Engineer: The target is an OmpR/PhoB-type domain-containing protein from the Terrabacteria group: MELDPAAREVHKAGKPVELTYKEFELLKLLFSRRGVALTRDEILQAVWDYDYTGETRTVDMHVKALRQKLGEDIITTVRGVGYKMV

The starting minibinder is: MSPAEYLEAVAREDPELFLRLAAKVSDVEIARILRGLSPDEQARFAQAIIDNPERYSDEALEKMALAAPDIPSPQAHRIFRAIEEYFRRRQ

The two are predicted to dock like this:
Amino acid sequence: MELDPAAREVHKAGKPVELTYKEFELLKLLFSRRGVALTRDEILQAVWDYDYTGETRTVDMHVKALRQKLGEDIITTVRGVGYKMV
Amino acid sequence: MSPAEYLEAVAREDPELFLRLAAKVSDVEIARILRGLSPDEQARFAQAIIDNPERYSDEALEKMALAAPDIPSPQAHRIFRAIEEYFRRRQ
């Protein structure tokens, strides 16, 4: 996976991958914090407006979408904590 | 008419048909289409899902749920919440 935050581009095996705005923001957040497990609430606060999508399930749905698009191992679930990128 | 123009027209005129096709449309494209709809047109999507969510595949509903949060609209939020409520009830 090749991420360019400034260009808002991501590639898998040299091919561009299209993400929704929120999918890209989630990926960018985890990438900027690589090695650090973020809670679902921390991710919600950083990426989403609490007033509309304050449910942690939306984080899980977006992680699932990113795994489907970019590979199952790009985001690690840290049981009892949340998610990280290594 | 381009394929994109066709999907836009279906979304405006026949949201139930769009929902049956949505499994074959990317979440990015669905977000673009929803953003171009009026609040009333977005409300018709929410109502279609509230009324008969079982008519649509899980993949179609999942794509709608991924696309809707990109749109800063109360009616797009209703789409997301309708889908989440349906999945919650089924678990």

Analyst: All structures and binding effects here are predictions from computer-generated interfaces, not measurements.

Engineer: The first candidate puts isoleucine in place of the binder's Val28, leucine in place of Glu62 and phenylalanine in place of His77. Val28 rests against target Glu18 and Leu19, Glu62 forms a salt bridge with target Lys64, and His77 meets target Tyr52. What happens to binding?

Analyst: It is predicted to become far weaker. No reliable bound arrangement emerges, so the cause is unclear. The starting design remains the reference.

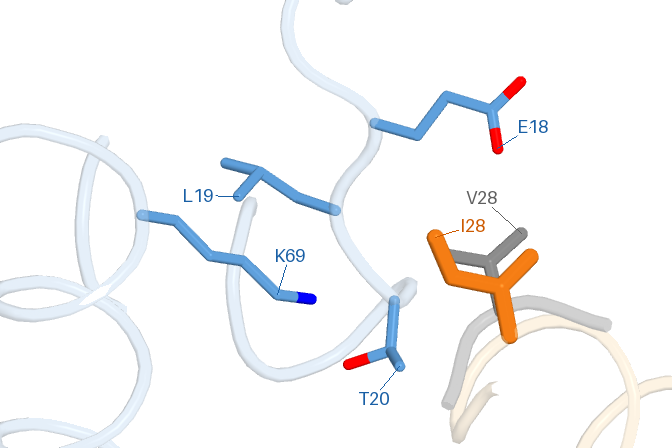
Isoleucine in place of Val28 near target Glu18, Leu19 and Thr20, with the old side chain gray, the new one orange and the target's residues blue. Dashes in these pictures mark polar contacts in a single prediction; the description keeps to bonds found in a majority of the models.

Engineer: Take phenylalanine in place of His77 again, with tyrosine in place of Gln91, which has no steady target contact. Is binding more favourable?

Analyst: Predicted favourability is about the same, so the reference stays. Phe77 keeps the contact with target Tyr52, and Tyr91 reaches target Arg57. One ring apparently substitutes for another at 77, which points to the other mutations in the previous candidate.

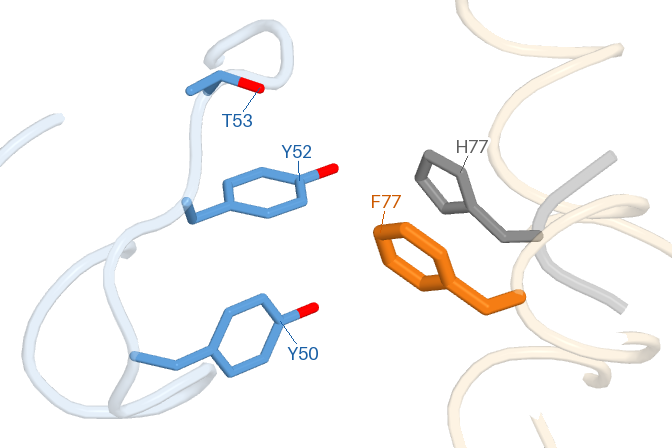
Phenylalanine in place of His77, with target Tyr50, Tyr52 and Thr53.

Engineer: Next come glycine in place of Ala65, glutamate in place of Leu66, leucine in place of Phe87 and methionine in place of Gln91. Ala65 touches target Met61, Leu66 target His62 and Ala65, and Phe87 target Arg57. Does this hold on more tightly?

Analyst: Seemingly not; the predicted grip loosens greatly, and the binder's position is uncertain. Glycine can destabilise a helix, and glutamate brings charge into a packed spot, so either might contribute.

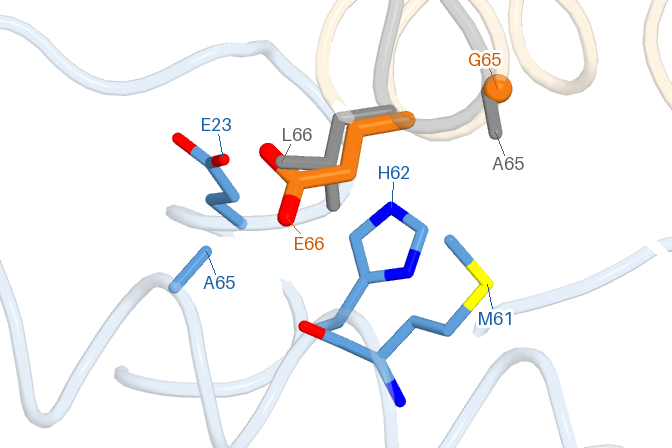
Glutamate and glycine in place of Leu66 and Ala65, overlaid on the reference pose near target Met61, His62 and Ala65.

Engineer: What follows from arginine in place of Pro69, asparagine in place of Asp70, and glutamate in place of both Phe87 and Arg88? Pro69 grazes target Lys22, and Arg88 grazes target Glu55. Asp70 sits against target Thr20 and Tyr21, hydrogen bonding to the latter's backbone.

Analyst: Binding is predicted to weaken sharply, with no dependable pose. Target Tyr21 begins a helix, where exposed backbone NH groups suit a carboxylate. Asparagine may serve less well, though it isn't tested alone.

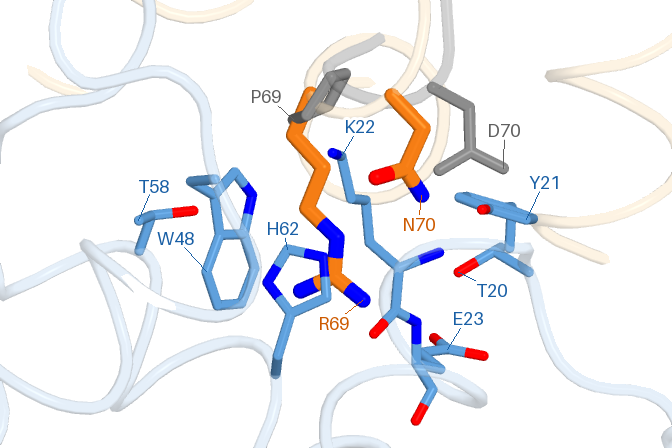
Asparagine and arginine in place of Asp70 and Pro69, overlaid on the reference pose near target Thr20, Tyr21 and Lys22.

Engineer: How is favourability affected by serine in place of Glu62, the partner of target Lys64, and alanine in place of Leu66, beside target His62 and Ala65?

Analyst: It drops steeply in the prediction, and the docking is unresolved. Both side chains shrink, probably leaving too little surface against that target helix.

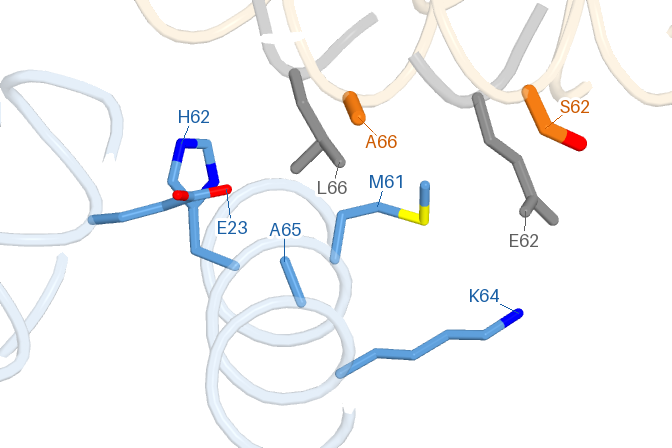
Alanine and serine in place of Leu66 and Glu62, with target His62, Lys64 and Ala65.

Engineer: Consider glutamate in place of both Asp27 and Val28, and alanine in place of Asp70. Asp27 touches target Thr20 and pairs with target Lys69, close to the like charge of target Glu23. Is the hold tighter?

Analyst: Apparently not; the modelled hold is far looser, without a trustworthy pose. Alanine cannot make Asp70's hydrogen bond, and a glutamate at 28 may repel target Glu18.

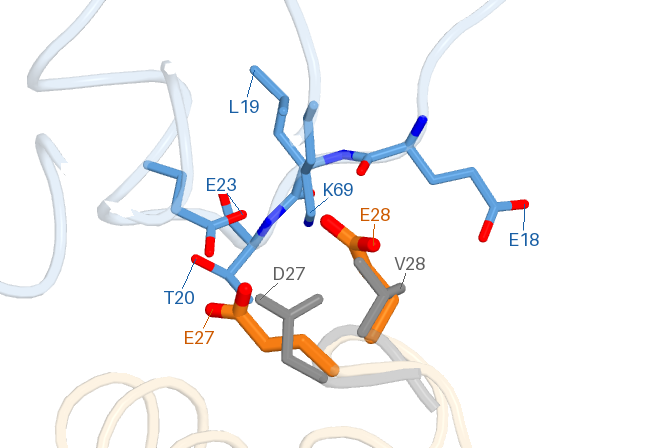
Glutamates in place of Asp27 and Val28, overlaid on the reference pose near target Glu18, Glu23 and Lys69.

Engineer: What about phenylalanine in place of Asp27, histidine in place of Pro69, valine in place of His77 and glutamine in place of Glu84? Only Glu84 currently lacks any steady target contact.

Analyst: Expected binding is much weaker, and no clear placement appears. Losing the salt bridge to target Lys69 is one possible cause among several.

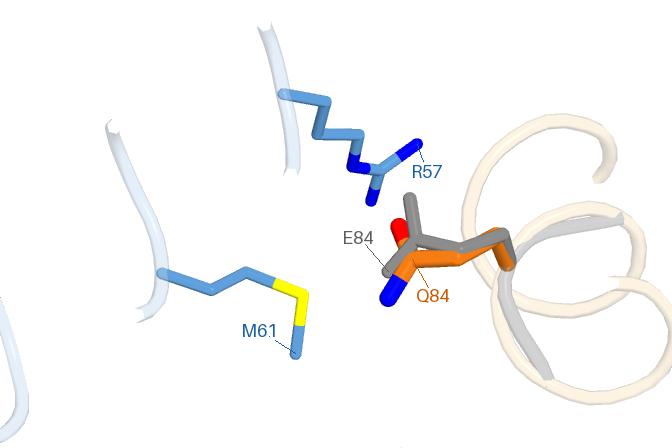
Glutamine in place of Glu84, overlaid on the reference pose near target Arg57 and Met61.

Engineer: Now take glutamine in place of Leu66, threonine in place of Glu84, leucine in place of Phe87 and alanine in place of Gln91. Leu66 and Phe87 supply the existing packing, at target His62, Ala65 and Arg57. Which way does favourability move?

Analyst: Far down, by the prediction, with the pose in doubt. Every replacement of Leu66 so far accompanies a large loss, suggesting a need for hydrophobic bulk there.

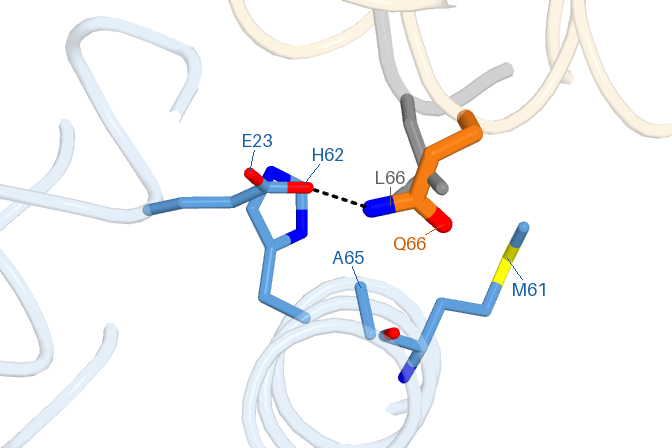
Glutamine in place of Leu66, with target Met61, His62 and Ala65.

Engineer: Does lysine in place of both Asp27 and Asp70, which flank target Thr20, tighten the grip?

Analyst: Seemingly not; the predicted grip is much looser and the binder finds no settled position. Lys27 would face the like charge of target Lys69, and Lys70 cannot accept a backbone hydrogen bond.

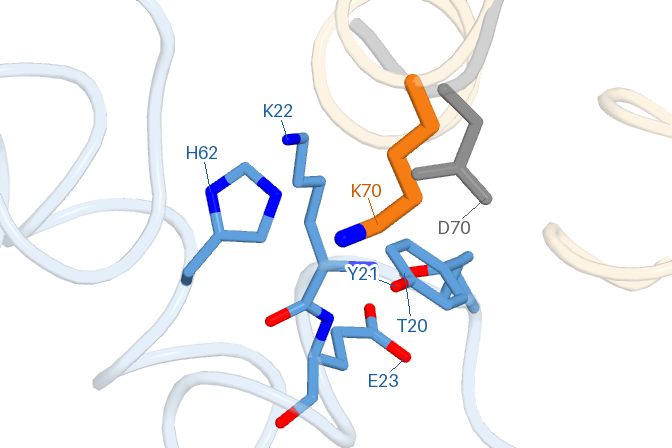
Lysine in place of Asp70, overlaid on the reference pose near target Thr20, Tyr21 and Lys22.

Engineer: Next are arginine in place of Val28, methionine in place of Pro69, and tyrosine in place of both Phe80 and Phe87. Those rings lie against target Thr58 and Arg57 respectively. What is the consequence?

Analyst: Computed binding becomes far weaker, with no convincing complex to inspect. Arginine may be too large for Val28's spot by target Leu19, but that is conjecture.

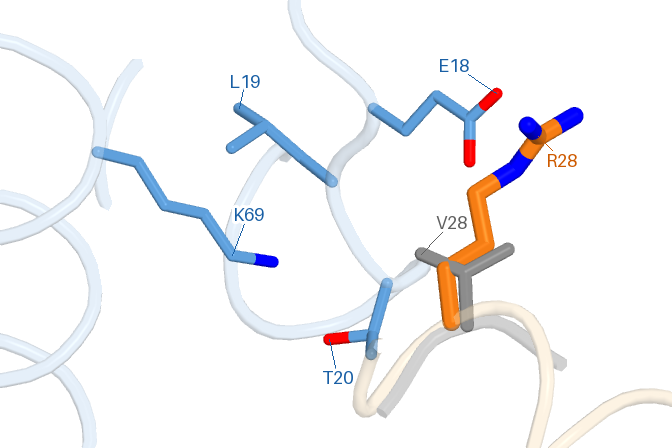
Arginine in place of Val28, with target Glu18, Leu19 and Thr20.

Engineer: How does favourability respond to aspartate in place of Pro69 and arginine in place of both Glu13 and Phe87? Glu13 has no steady target contact, Pro69 brushes target Lys22, and Phe87 meets target Arg57.

Analyst: It is predicted to rise, and this becomes the reference. Asp69 nestles against target Trp48 and His62, hydrogen bonding to both, and makes a backbone hydrogen bond with target Lys22. Arg13 has no steady partner and Arg87 only skims target Met61, so the new polar network is the likeliest explanation.

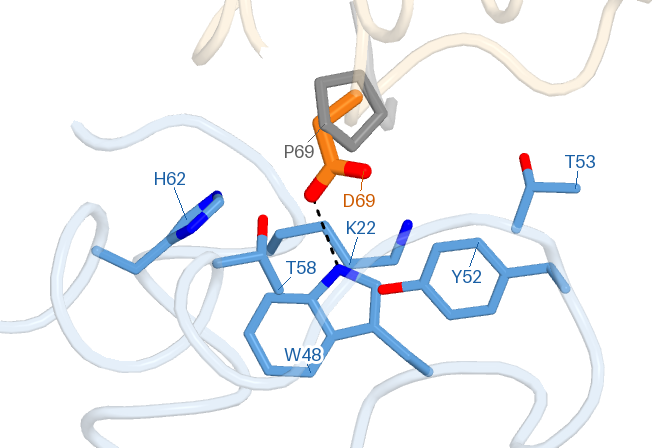
Aspartate in place of Pro69, with target Lys22, Trp48 and His62.

Engineer: On that reference, consider histidine in place of Val28, glutamine in place of both Asp69 and Phe80, and asparagine in place of Arg88. Val28 now touches target Glu18 through Thr20, Phe80 touches target Thr58 and Met61, and Arg88 pairs with target Glu55. Is the hold firmer?

Analyst: It seems not; the predicted hold slackens greatly, leaving the pose unreliable. Glutamine may be too long for Asp69's niche, though the other mutations could also be responsible.

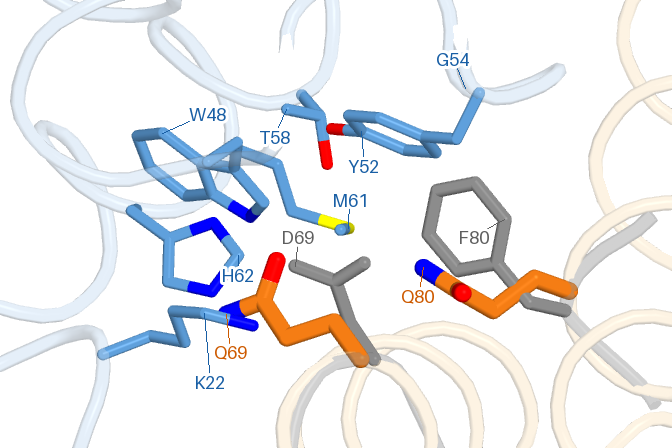
Glutamines in place of Asp69 and Phe80, overlaid on the reference pose near target Trp48, Thr58 and His62.

Engineer: What comes of glutamine in place of Asp27, the partner of target Lys69, and isoleucine in place of Asp70, now hydrogen bonded to the backbone of target Tyr21 and Lys22?

Analyst: Predicted binding is far weaker, with no secure docking. Both carboxylates disappear, reinforcing the suspicion that at least one anchors the binder.

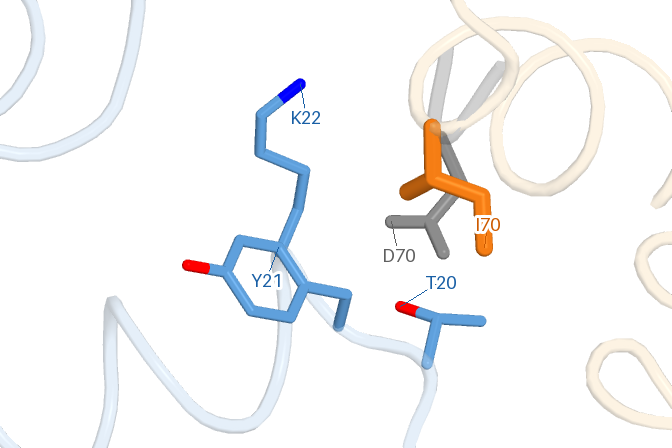
Isoleucine in place of Asp70, overlaid on the reference pose near target Thr20, Tyr21 and Lys22.

Engineer: Is binding more favourable with glutamate in place of Pro39, which has no steady target contact, and leucine in place of Ala65, which touches target Met61?

Analyst: Computed favourability goes down, and the reference stays. Neither new residue holds a target contact, although the binder's Arg87 now leans on target Met61. Leucine may not fit where alanine does.

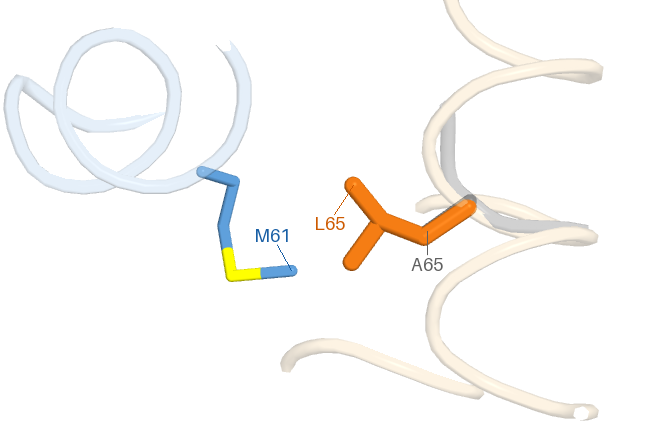
Leucine in place of Ala65, with target Met61.

Engineer: Take serine in place of Asp69, which bonds to target Lys22, Trp48 and His62, and lysine in place of His77, which has no steady contact in this reference. Does it hold more tightly?

Analyst: Seemingly yes; the predicted grip tightens, making this the reference. Ser69 trades the aspartate's network for contact with target Tyr52. Lys77 forms salt bridges with target Asp49 and Asp51 and lies against Asp51 and Tyr52, while the binder's Arg81 bonds to the backbone of target Asp51. Positive charge plausibly suits this acidic loop, though the mutations aren't separated.

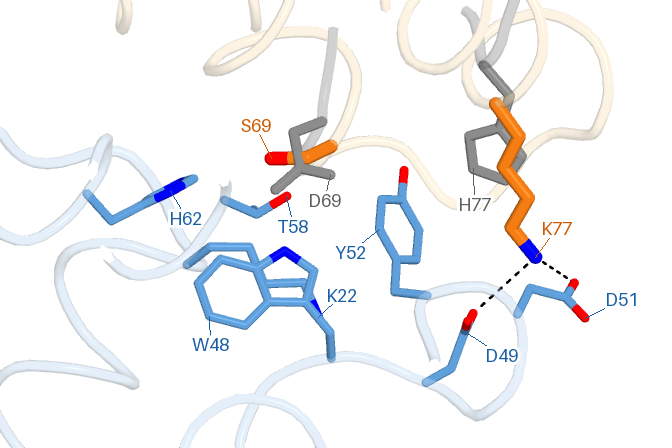
Serine and lysine in place of Asp69 and His77, with target Trp48, Asp49, Asp51 and Tyr52.

Engineer: What results from valine in place of Phe45, alanine in place of Phe80, and phenylalanine in place of both Glu62 and Arg87? Phe45 has no steady target contact, and Phe80 touches target Tyr52, Glu55 and Thr58. Glu62 meets target Met61 and Lys64, and Arg87 sits by the like charge of target Arg57.

Analyst: Binding is predicted to strengthen, and the candidate is kept. Phe62 spreads over target Met61, Lys64 and Ala65, and the restored Phe87 also meets Met61. Val45 and Ala80 make no steady target contact. The binder's Ser69 now hydrogen bonds to target Trp48, and Lys77 bonds to the backbone of target Asp51 while losing Asp49. Broader hydrophobic coverage and less repulsion may outweigh Glu62's lost salt bridge.

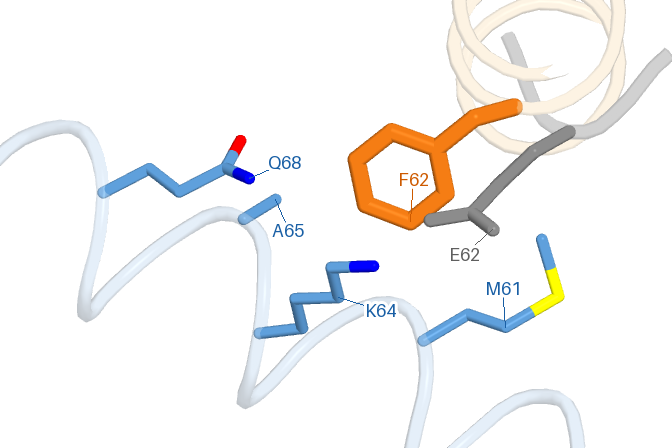
Phenylalanine in place of Glu62, with target Met61, Lys64 and Ala65.

Engineer: Which design is best overall?

Analyst: That last one, predicted to bind far better than the start, with a confidently modelled interface. It carries forward Arg13, Val45, Phe62, Ser69, Lys77 and Ala80: MSPAEYLEAVARRDPELFLRLAAKVSDVEIARILRGLSPDEQARVAQAIIDNPERYSDEALFKMALAASDIPSPQAKRIARAIEEYFRRRQ

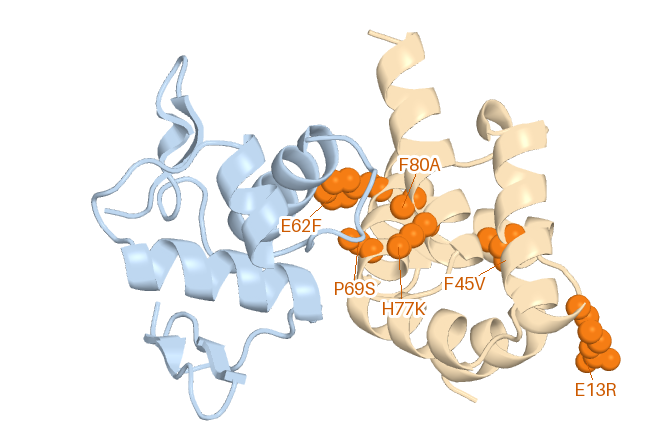
The final complex, with the target pale blue, the binder pale orange and side chains differing from the start as orange spheres.

Engineer: What does this target want from a binder?

Analyst: The predictions favour hydrophobic cover over target Met61, His62 and Ala65, supplied by the binder's Phe62, Leu66, Phe87 and small Ala65. They favour keeping Asp70 at the backbone of target Tyr21 and Lys22, Asp27 opposite target Lys69, and compact Val28 by target Leu19. A short polar residue suits position 69 near target Trp48, and lysine suits position 77 near target Asp51. The binder's Arg81 and Glu84 add hydrogen bonds to target Thr53 and Thr58.

They discourage replacing the aspartates at 27 and 70, shrinking Leu66 or making it polar, and putting larger side chains at 28, 65 or 69. Since every mutation comes with others, each preference remains an inference.